Biochemist: A glutamine sits in a loop just ahead of a helix on our target, a CIDE-N domain-containing protein from Ignelater luminosus. The binder is a nanobody, and both chains are numbered sequentially.

The target sequence: MSLLFKVWNITRQKKVFVVLNSDDQQLYVNLVLKASEKLELDGSTLVLESDGTIIDDDHVLRHLEKETLILLEKDQKWICATSGLNLSTCSTETK

The starting nanobody: EVQLQASGGGLVQPGGSLRLSCAASGIISSHMLMSWYRQAPGKQREVVATILYNGRAFYQDSVEGRFTISRDMAKNTVYLQMNSLKPEDTAVYFCNAYDYLDPSLNYWGQGTQVTVSS

Predicted complex (target, then binder):
């Protein structure tokens, strides 16, 4: 069985699919490496595209096929999607 | 073609340490993951630790903090330092080299037995 993941870069301008074998014991590592190669970046951290939640667990990852993921490089921080010209509507944690 | 030779297994008491070595012959590309797997009696083979070409390492939860994977590029050798060994770590340990861009390039060494028993 195969798993299919949609992975974007931090700006959401480059977008790829990655296929993994569902029996793979190293899903997270393989996803990061394959996505890094396809996106042409040095990937470090996977996060949910929607809210920036960090993903680093194979068991969690198996439940996320329907979600879009972002692959961050070292020292990058998740940014919300820009909604038109009003950046105050970006979803961030309340201070 | 890559050939892998694992060594360093043995019998040790709980709390002891062992260092496994995996010597590679042939070229290990920058796309190859170097990993240690283990297989306990009656269980499936499972990944224990992986080291990337850039030195970043990943560990199974049950060994994190106790095991350290490292590599010596000059000697073309990967090590697994196993500290605070437990009876649950008893298994045959295998070295693996896997190219994540070309899955047909997947090489296994012969296993080395690690036994943790009082």
């Amino acid at each position: 069985m195969s798993l299919l993941f949609k992975v974007w870069n931090i700006t959401r301008q480059k977008k790829v699919f990655v296929v993994l074998n569902s029996d793979d014991q190293q899903l997270y590592v393989n996803l990061v490496l394959k996505a890094s190669e396809k996106l042409e970046l040095d990937g470090s951290t996977l996060v949910l595209e929607s809210d920036g939640t960090i993903i680093d667990d194979d068991h969690v990852l198996r439940h996320l096929e329907k979600e879009t993921l972002i692959l961050l490089e070292k020292d990058q921080k998740w940014i919300c999607a820009t909604s038109g010209l009003n950046l105050s509507t970006c979803s961030t944690e309340t201070k | 073609e890559v050939q892998l030779q694992a060594s360093g297994g043995g019998l040790v008491q709980p709390g002891g340490s062992l260092r496994l070595s995996c010597a590679a012959s042939g070229i290990i590309s920058s796309h190859m993951l170097m990993s240690w797997y283990r297989q306990a009696p009656g269980k499936q083979r499972e990944v224990v630790a992986t080291i990337l070409y850039n030195g970043r390492a990943f560990y199974q939860d049950s060994v994190e903090g106790r095991f350290t994977i490292s590599r010596d590029m000059a000697k073309n050798t990967v090590y697994l330092q196993m500290n605070s060994l437990k009876p649950e770590d008893t298994a045959v340990y295998f070295c693996n080299a896997y190219d994540y861009l070309d899955p047909s390039l997947n090489y296994w060494g012969q296993g080395t037995q690690v036994t943790v028993s009082s």

Structural biologist: That glutamine is the target's Gln26, and the helix carries Val29, Leu33 and Glu37. Every structure and outcome here is computed, with no affinity measured. The starting nanobody has no reliable docking position.

Biochemist: What does L52V, in CDR2, do?

Structural biologist: Predicted affinity increases greatly. The nanobody now docks, with Val52 against the target's Leu33. Valine's shorter side chain probably fits beside the helix more easily than leucine's. This becomes the working design.

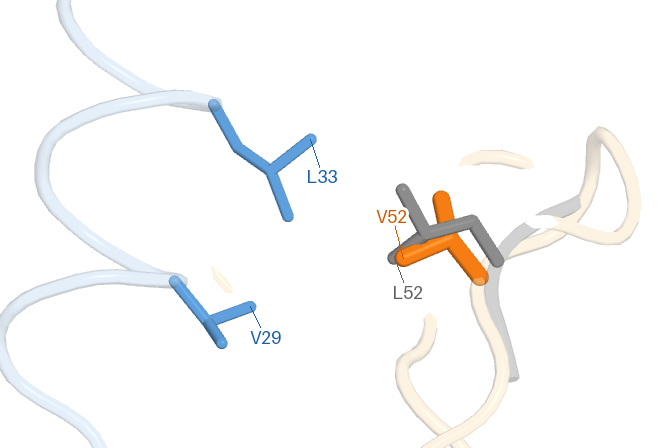
L52V near target Val29 and Leu33, with the old side chain gray, the new one orange and target residues blue. These views use one predicted model apiece and draw its polar contacts as dashes; some don't hold up in repeat predictions, and the text doesn't count them.

Biochemist: And R56G with F58K, also in CDR2?

Structural biologist: That mutant is expected to be a much weaker binder, without a dependable pose. Arg56 hydrogen-bonded to the backbone of target Ser44, and Phe58 covered target Val29. Glycine has no side chain to reach with, and lysine brings charge to a nonpolar contact, so either could be responsible.

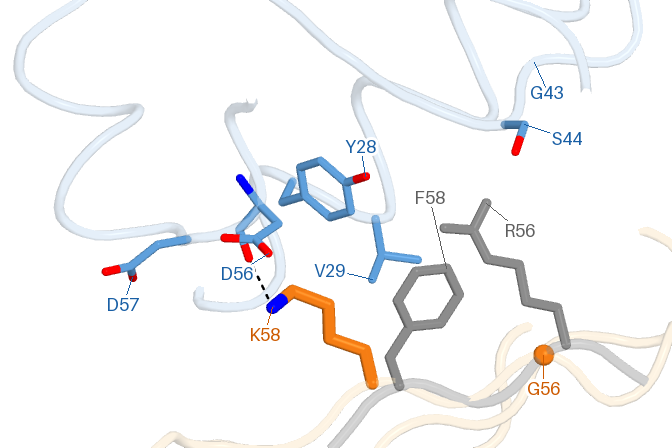
R56G and F58K near target Tyr28, Val29 and Ser44.

Biochemist: What about T50Q in CDR2 with Y98S in CDR3?

Structural biologist: Predicted affinity decreases sharply, and the docking becomes uncertain. Thr50 lay against target Gln26 and hydrogen-bonded to it, while Tyr98 only grazed target Asp24 and Asn30. I suspect glutamine is too long for position 50, but the pair doesn't isolate that.

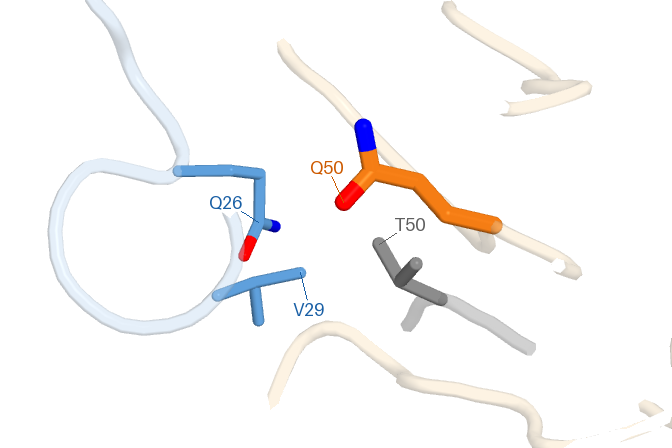
T50Q near target Gln26 and Val29.

Biochemist: Suppose we combine L33I in CDR1 with F58L.

Structural biologist: We expect a weaker binder. The nanobody's Ile33 keeps its predecessor's contact with target Leu33 but loses Val29, while Leu58 meets target Tyr28 and Val29. CDR3's Tyr100 gains packing and a backbone hydrogen bond with target Lys34. However, framework Arg45 and Val47 lose their backbone hydrogen bonds to target Gln25, and Val47 leaves Gln26.

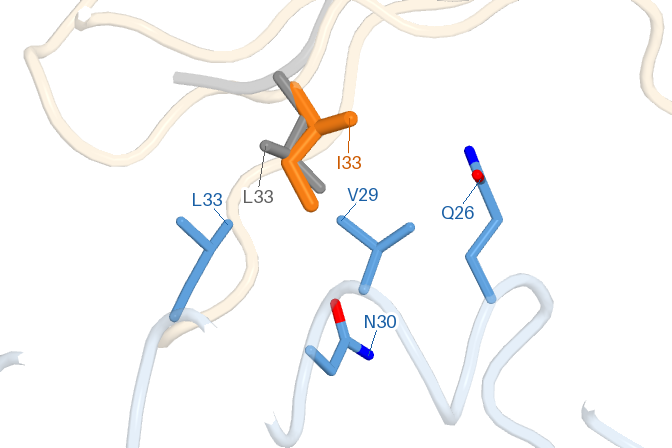
L33I near target Val29 and Leu33.

Biochemist: And L33I with F58Y?

Structural biologist: Predicted affinity is about unchanged, so the working design stays. Ile33 and Tyr58 touch the same residues as their counterparts in the previous mutant, and the Gln25 bonds disappear again. Arg56 trades target Ser44 for a salt bridge with Asp42, Tyr98 hydrogen-bonds to target Asn30, and Tyr100 meets target Lys34. These two mutants differ only at 58, suggesting that an aromatic ring suits it better than leucine.

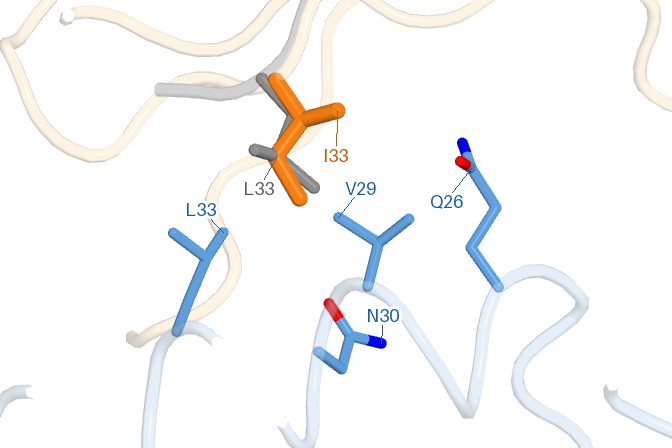
L33I near target Gln26, Val29, Asn30 and Leu33.

Biochemist: How does T50V fare alone?

Structural biologist: It is expected to be a far weaker binder, with no settled pose. Valine is nearly threonine's shape but has a methyl in place of the hydroxyl, so the hydrogen bond to target Gln26 is the likely loss.

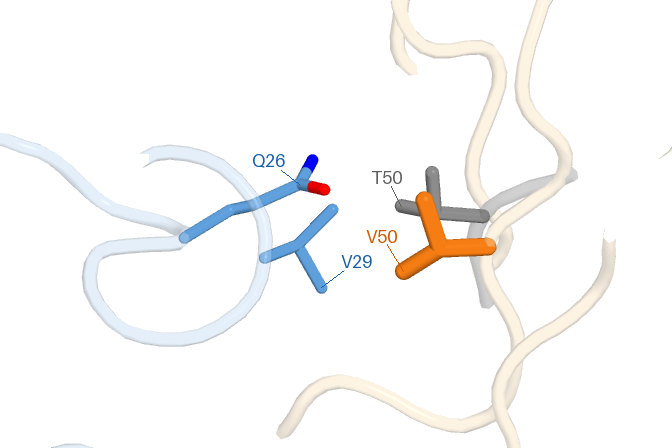
T50V near target Gln26 and Val29.

Biochemist: What about S35F, in CDR1?

Structural biologist: There is a large decrease in predicted affinity, and no reliable docking. Ser35 also hydrogen-bonded to target Gln26. Phenylalanine cannot replace that bond and probably crowds the glutamine.

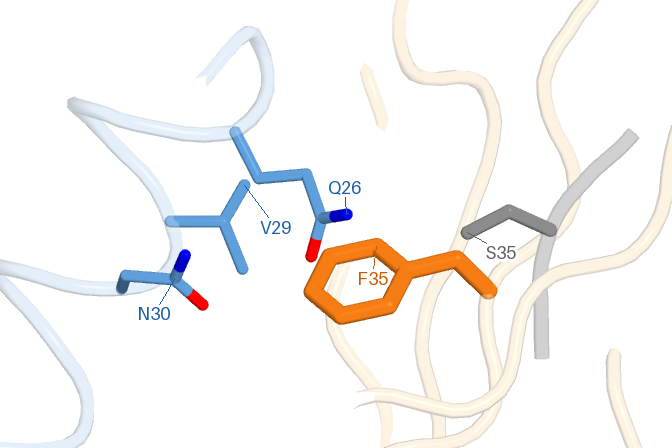
S35F near target Gln26, Val29 and Asn30.

Biochemist: And the nanobody's L33F?

Structural biologist: Predicted affinity decreases steeply, leaving the pose unresolved. The original leucine nestled against target Val29 and Leu33. A rigid ring is presumably too bulky there, although it is also hydrophobic.

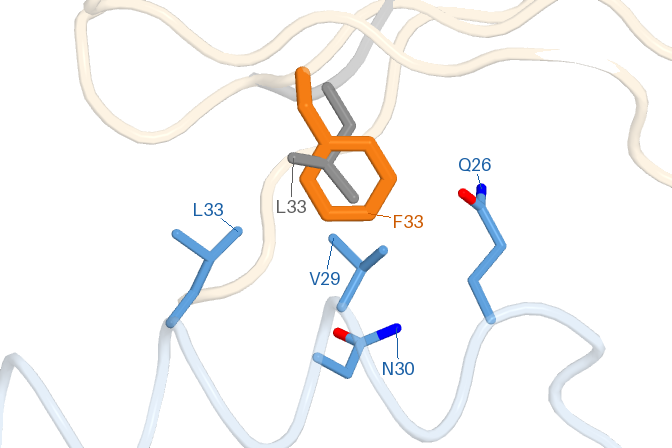
L33F near target Val29, Asn30 and Leu33.

Biochemist: What happens when L33I accompanies Y100F in CDR3?

Structural biologist: This is expected to be a stronger binder. Tyr100 rested on target Leu33 and hydrogen-bonded to Glu37. Phe100 gives up that bond but lies across target Leu33, Lys34 and Glu37, whose side-chain carbons can support a ring. Ile33 only brushes target Val29 and Leu33. Broader ring packing may explain the gain, though neither substitution appears alone. Both enter the working design.

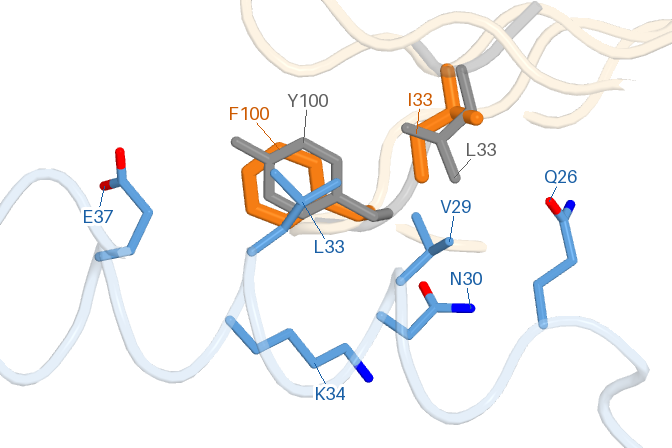
L33I and Y100F near target Val29, Leu33, Lys34 and Glu37.

Biochemist: How about H31Q in CDR1 with Y98H?

Structural biologist: Predicted affinity decreases markedly. His31 lightly touched target Glu37, whereas Gln31 has no lasting contact. His98 still skims target Asn30 but loses Asp24. Such small changes don't explain so large a drop.

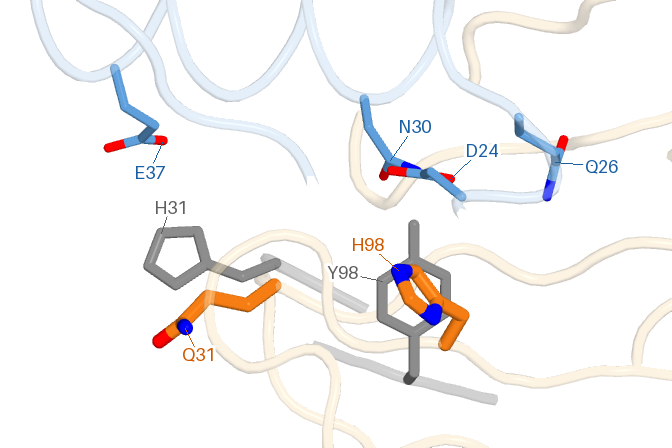
H31Q and Y98H near target Asp24, Asn30 and Glu37.

Biochemist: And S30R in CDR1 with Y53H in CDR2?

Structural biologist: Predicted affinity increases. Ser30 had no steady partner, while Arg30 just reaches target Glu37. Neither residue at 53 keeps a target contact. Attraction between opposite charges may help, but I can't credit either substitution separately. The working design takes both.

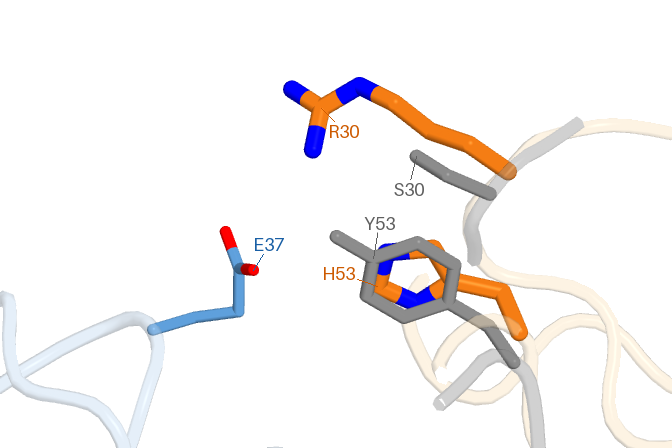
S30R and Y53H with target Glu37.

Biochemist: What does T50R do?

Structural biologist: It gives what is expected to be a much weaker binder, with no convincing pose. Arginine can donate hydrogen bonds, but is probably too long to replace threonine against target Gln26. With the glutamine and valine mutants, this suggests position 50 needs both small size and a hydroxyl.

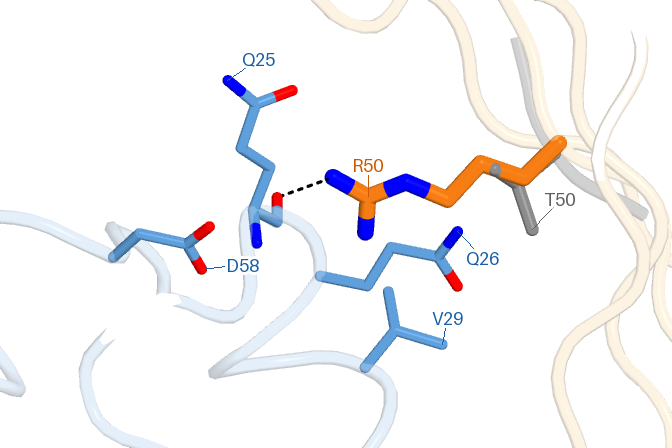
T50R near target Gln25, Gln26 and Val29.

Biochemist: And Y98N by itself?

Structural biologist: Predicted affinity holds about level, and the working design keeps tyrosine. Asn98 loses the faint contacts with target Asp24 and Asn30, so they seem dispensable. That casts suspicion on T50Q and H31Q in the earlier pairs, although serine or histidine at 98 could behave differently.

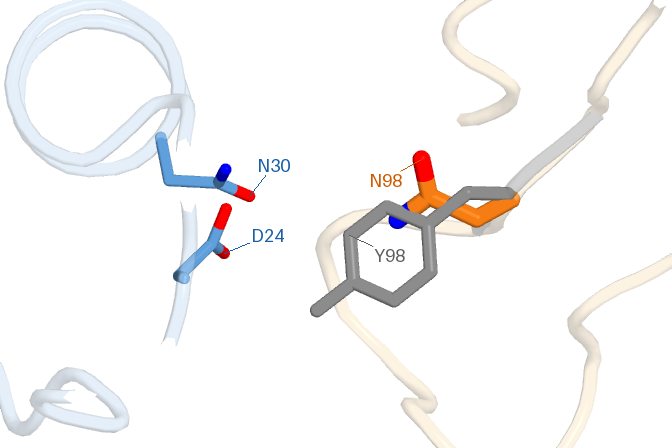
Y98N near target Asp24 and Asn30.

Biochemist: What about S35D with V52A?

Structural biologist: A far weaker binder is expected, and the docking is no longer reliable. Aspartate puts a charge where serine hydrogen-bonded to target Gln26, and alanine trims the side chain that met target Leu33. Either could be costly.

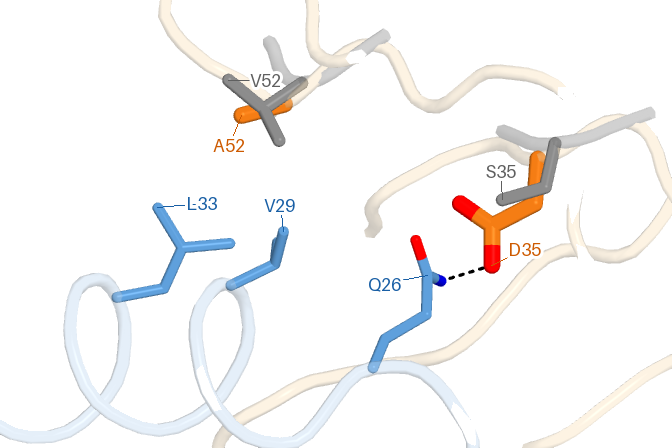
S35D and V52A near target Gln26, Val29 and Leu33.

Biochemist: How do S29D and M32Y, both in CDR1, fare?

Structural biologist: Predicted affinity stays much the same. Neither position holds a target contact before or after, which may be why the added charge and ring are tolerated. They aren't carried forward.

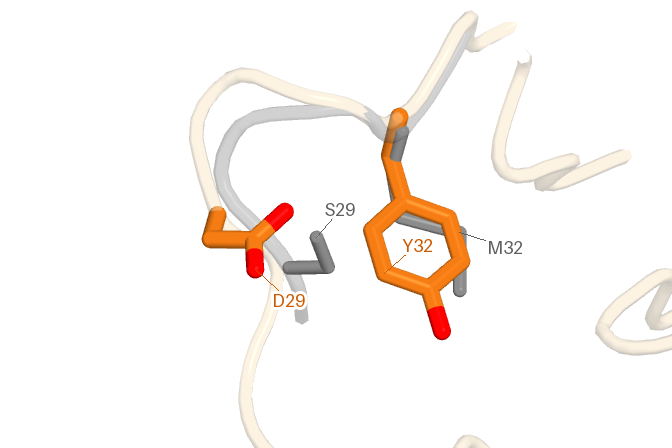
S29D and M32Y, with no target residue close enough to draw.

Biochemist: And M34L, in the same loop?

Structural biologist: It is expected to bind about equally well. Neither methionine nor leucine engages the target, and although Arg56 gains packing against target Ser44, that brings no clear benefit. Met34 stays.

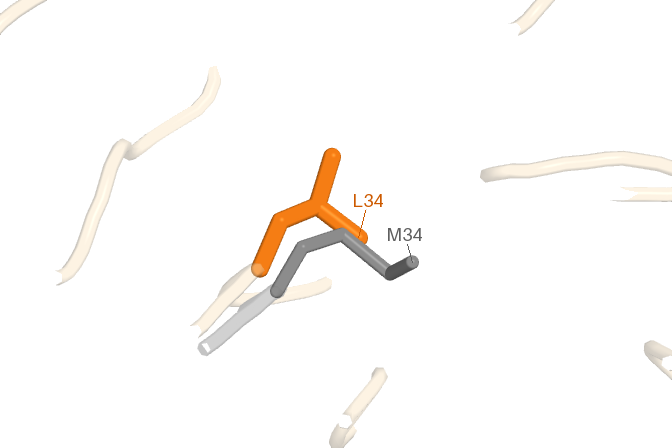
M34L, with no target residue close enough to draw.

Biochemist: Which design comes out best overall?

Structural biologist: The one carrying S30R, L33I, L52V, Y53H and Y100F. It is expected to be a much stronger binder than the start, though its modelled interface is only moderately certain.

Its sequence: EVQLQASGGGLVQPGGSLRLSCAASGIISRHMIMSWYRQAPGKQREVVATIVHNGRAFYQDSVEGRFTISRDMAKNTVYLQMNSLKPEDTAVYFCNAYDFLDPSLNYWGQGTQVTVSS

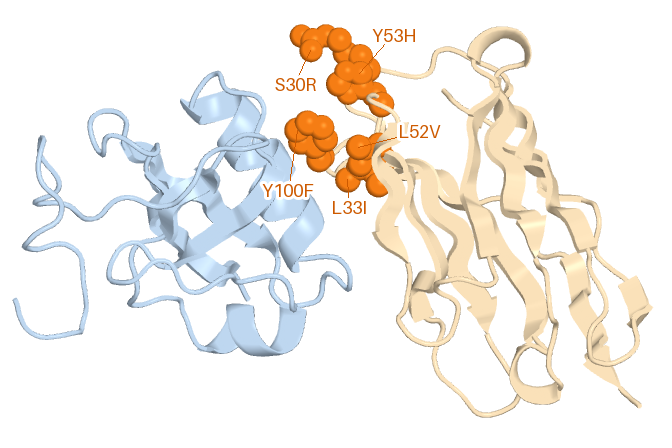
The final complex, with the target pale blue, the nanobody pale orange and side chains that differ from the start as orange spheres.

Biochemist: So what does this target want from a binder?

Structural biologist: The predictions favor small hydroxyl side chains, Ser35 and Thr50, hydrogen-bonding to target Gln26, with framework Arg45 and Val47 making backbone hydrogen bonds to target Gln25. Along the helix, they favor compact hydrophobic residues, Val52 and Ile33, against target Leu33. Aromatic rings flank these: Phe58 on target Tyr28 and Val29, and Phe100 across target Leu33, Lys34 and Glu37. Arg56 reaches the backbone of target Ser44, and a positive charge near target Glu37 may help.

They disfavor a ring at nanobody position 33 or 35, leucine at 52, and lengthening Thr50 or removing its hydroxyl. Less certainly, since these substitutions come in pairs, they argue against charge at 35 or 58, shrinking Val52 or Arg56, and replacing His31.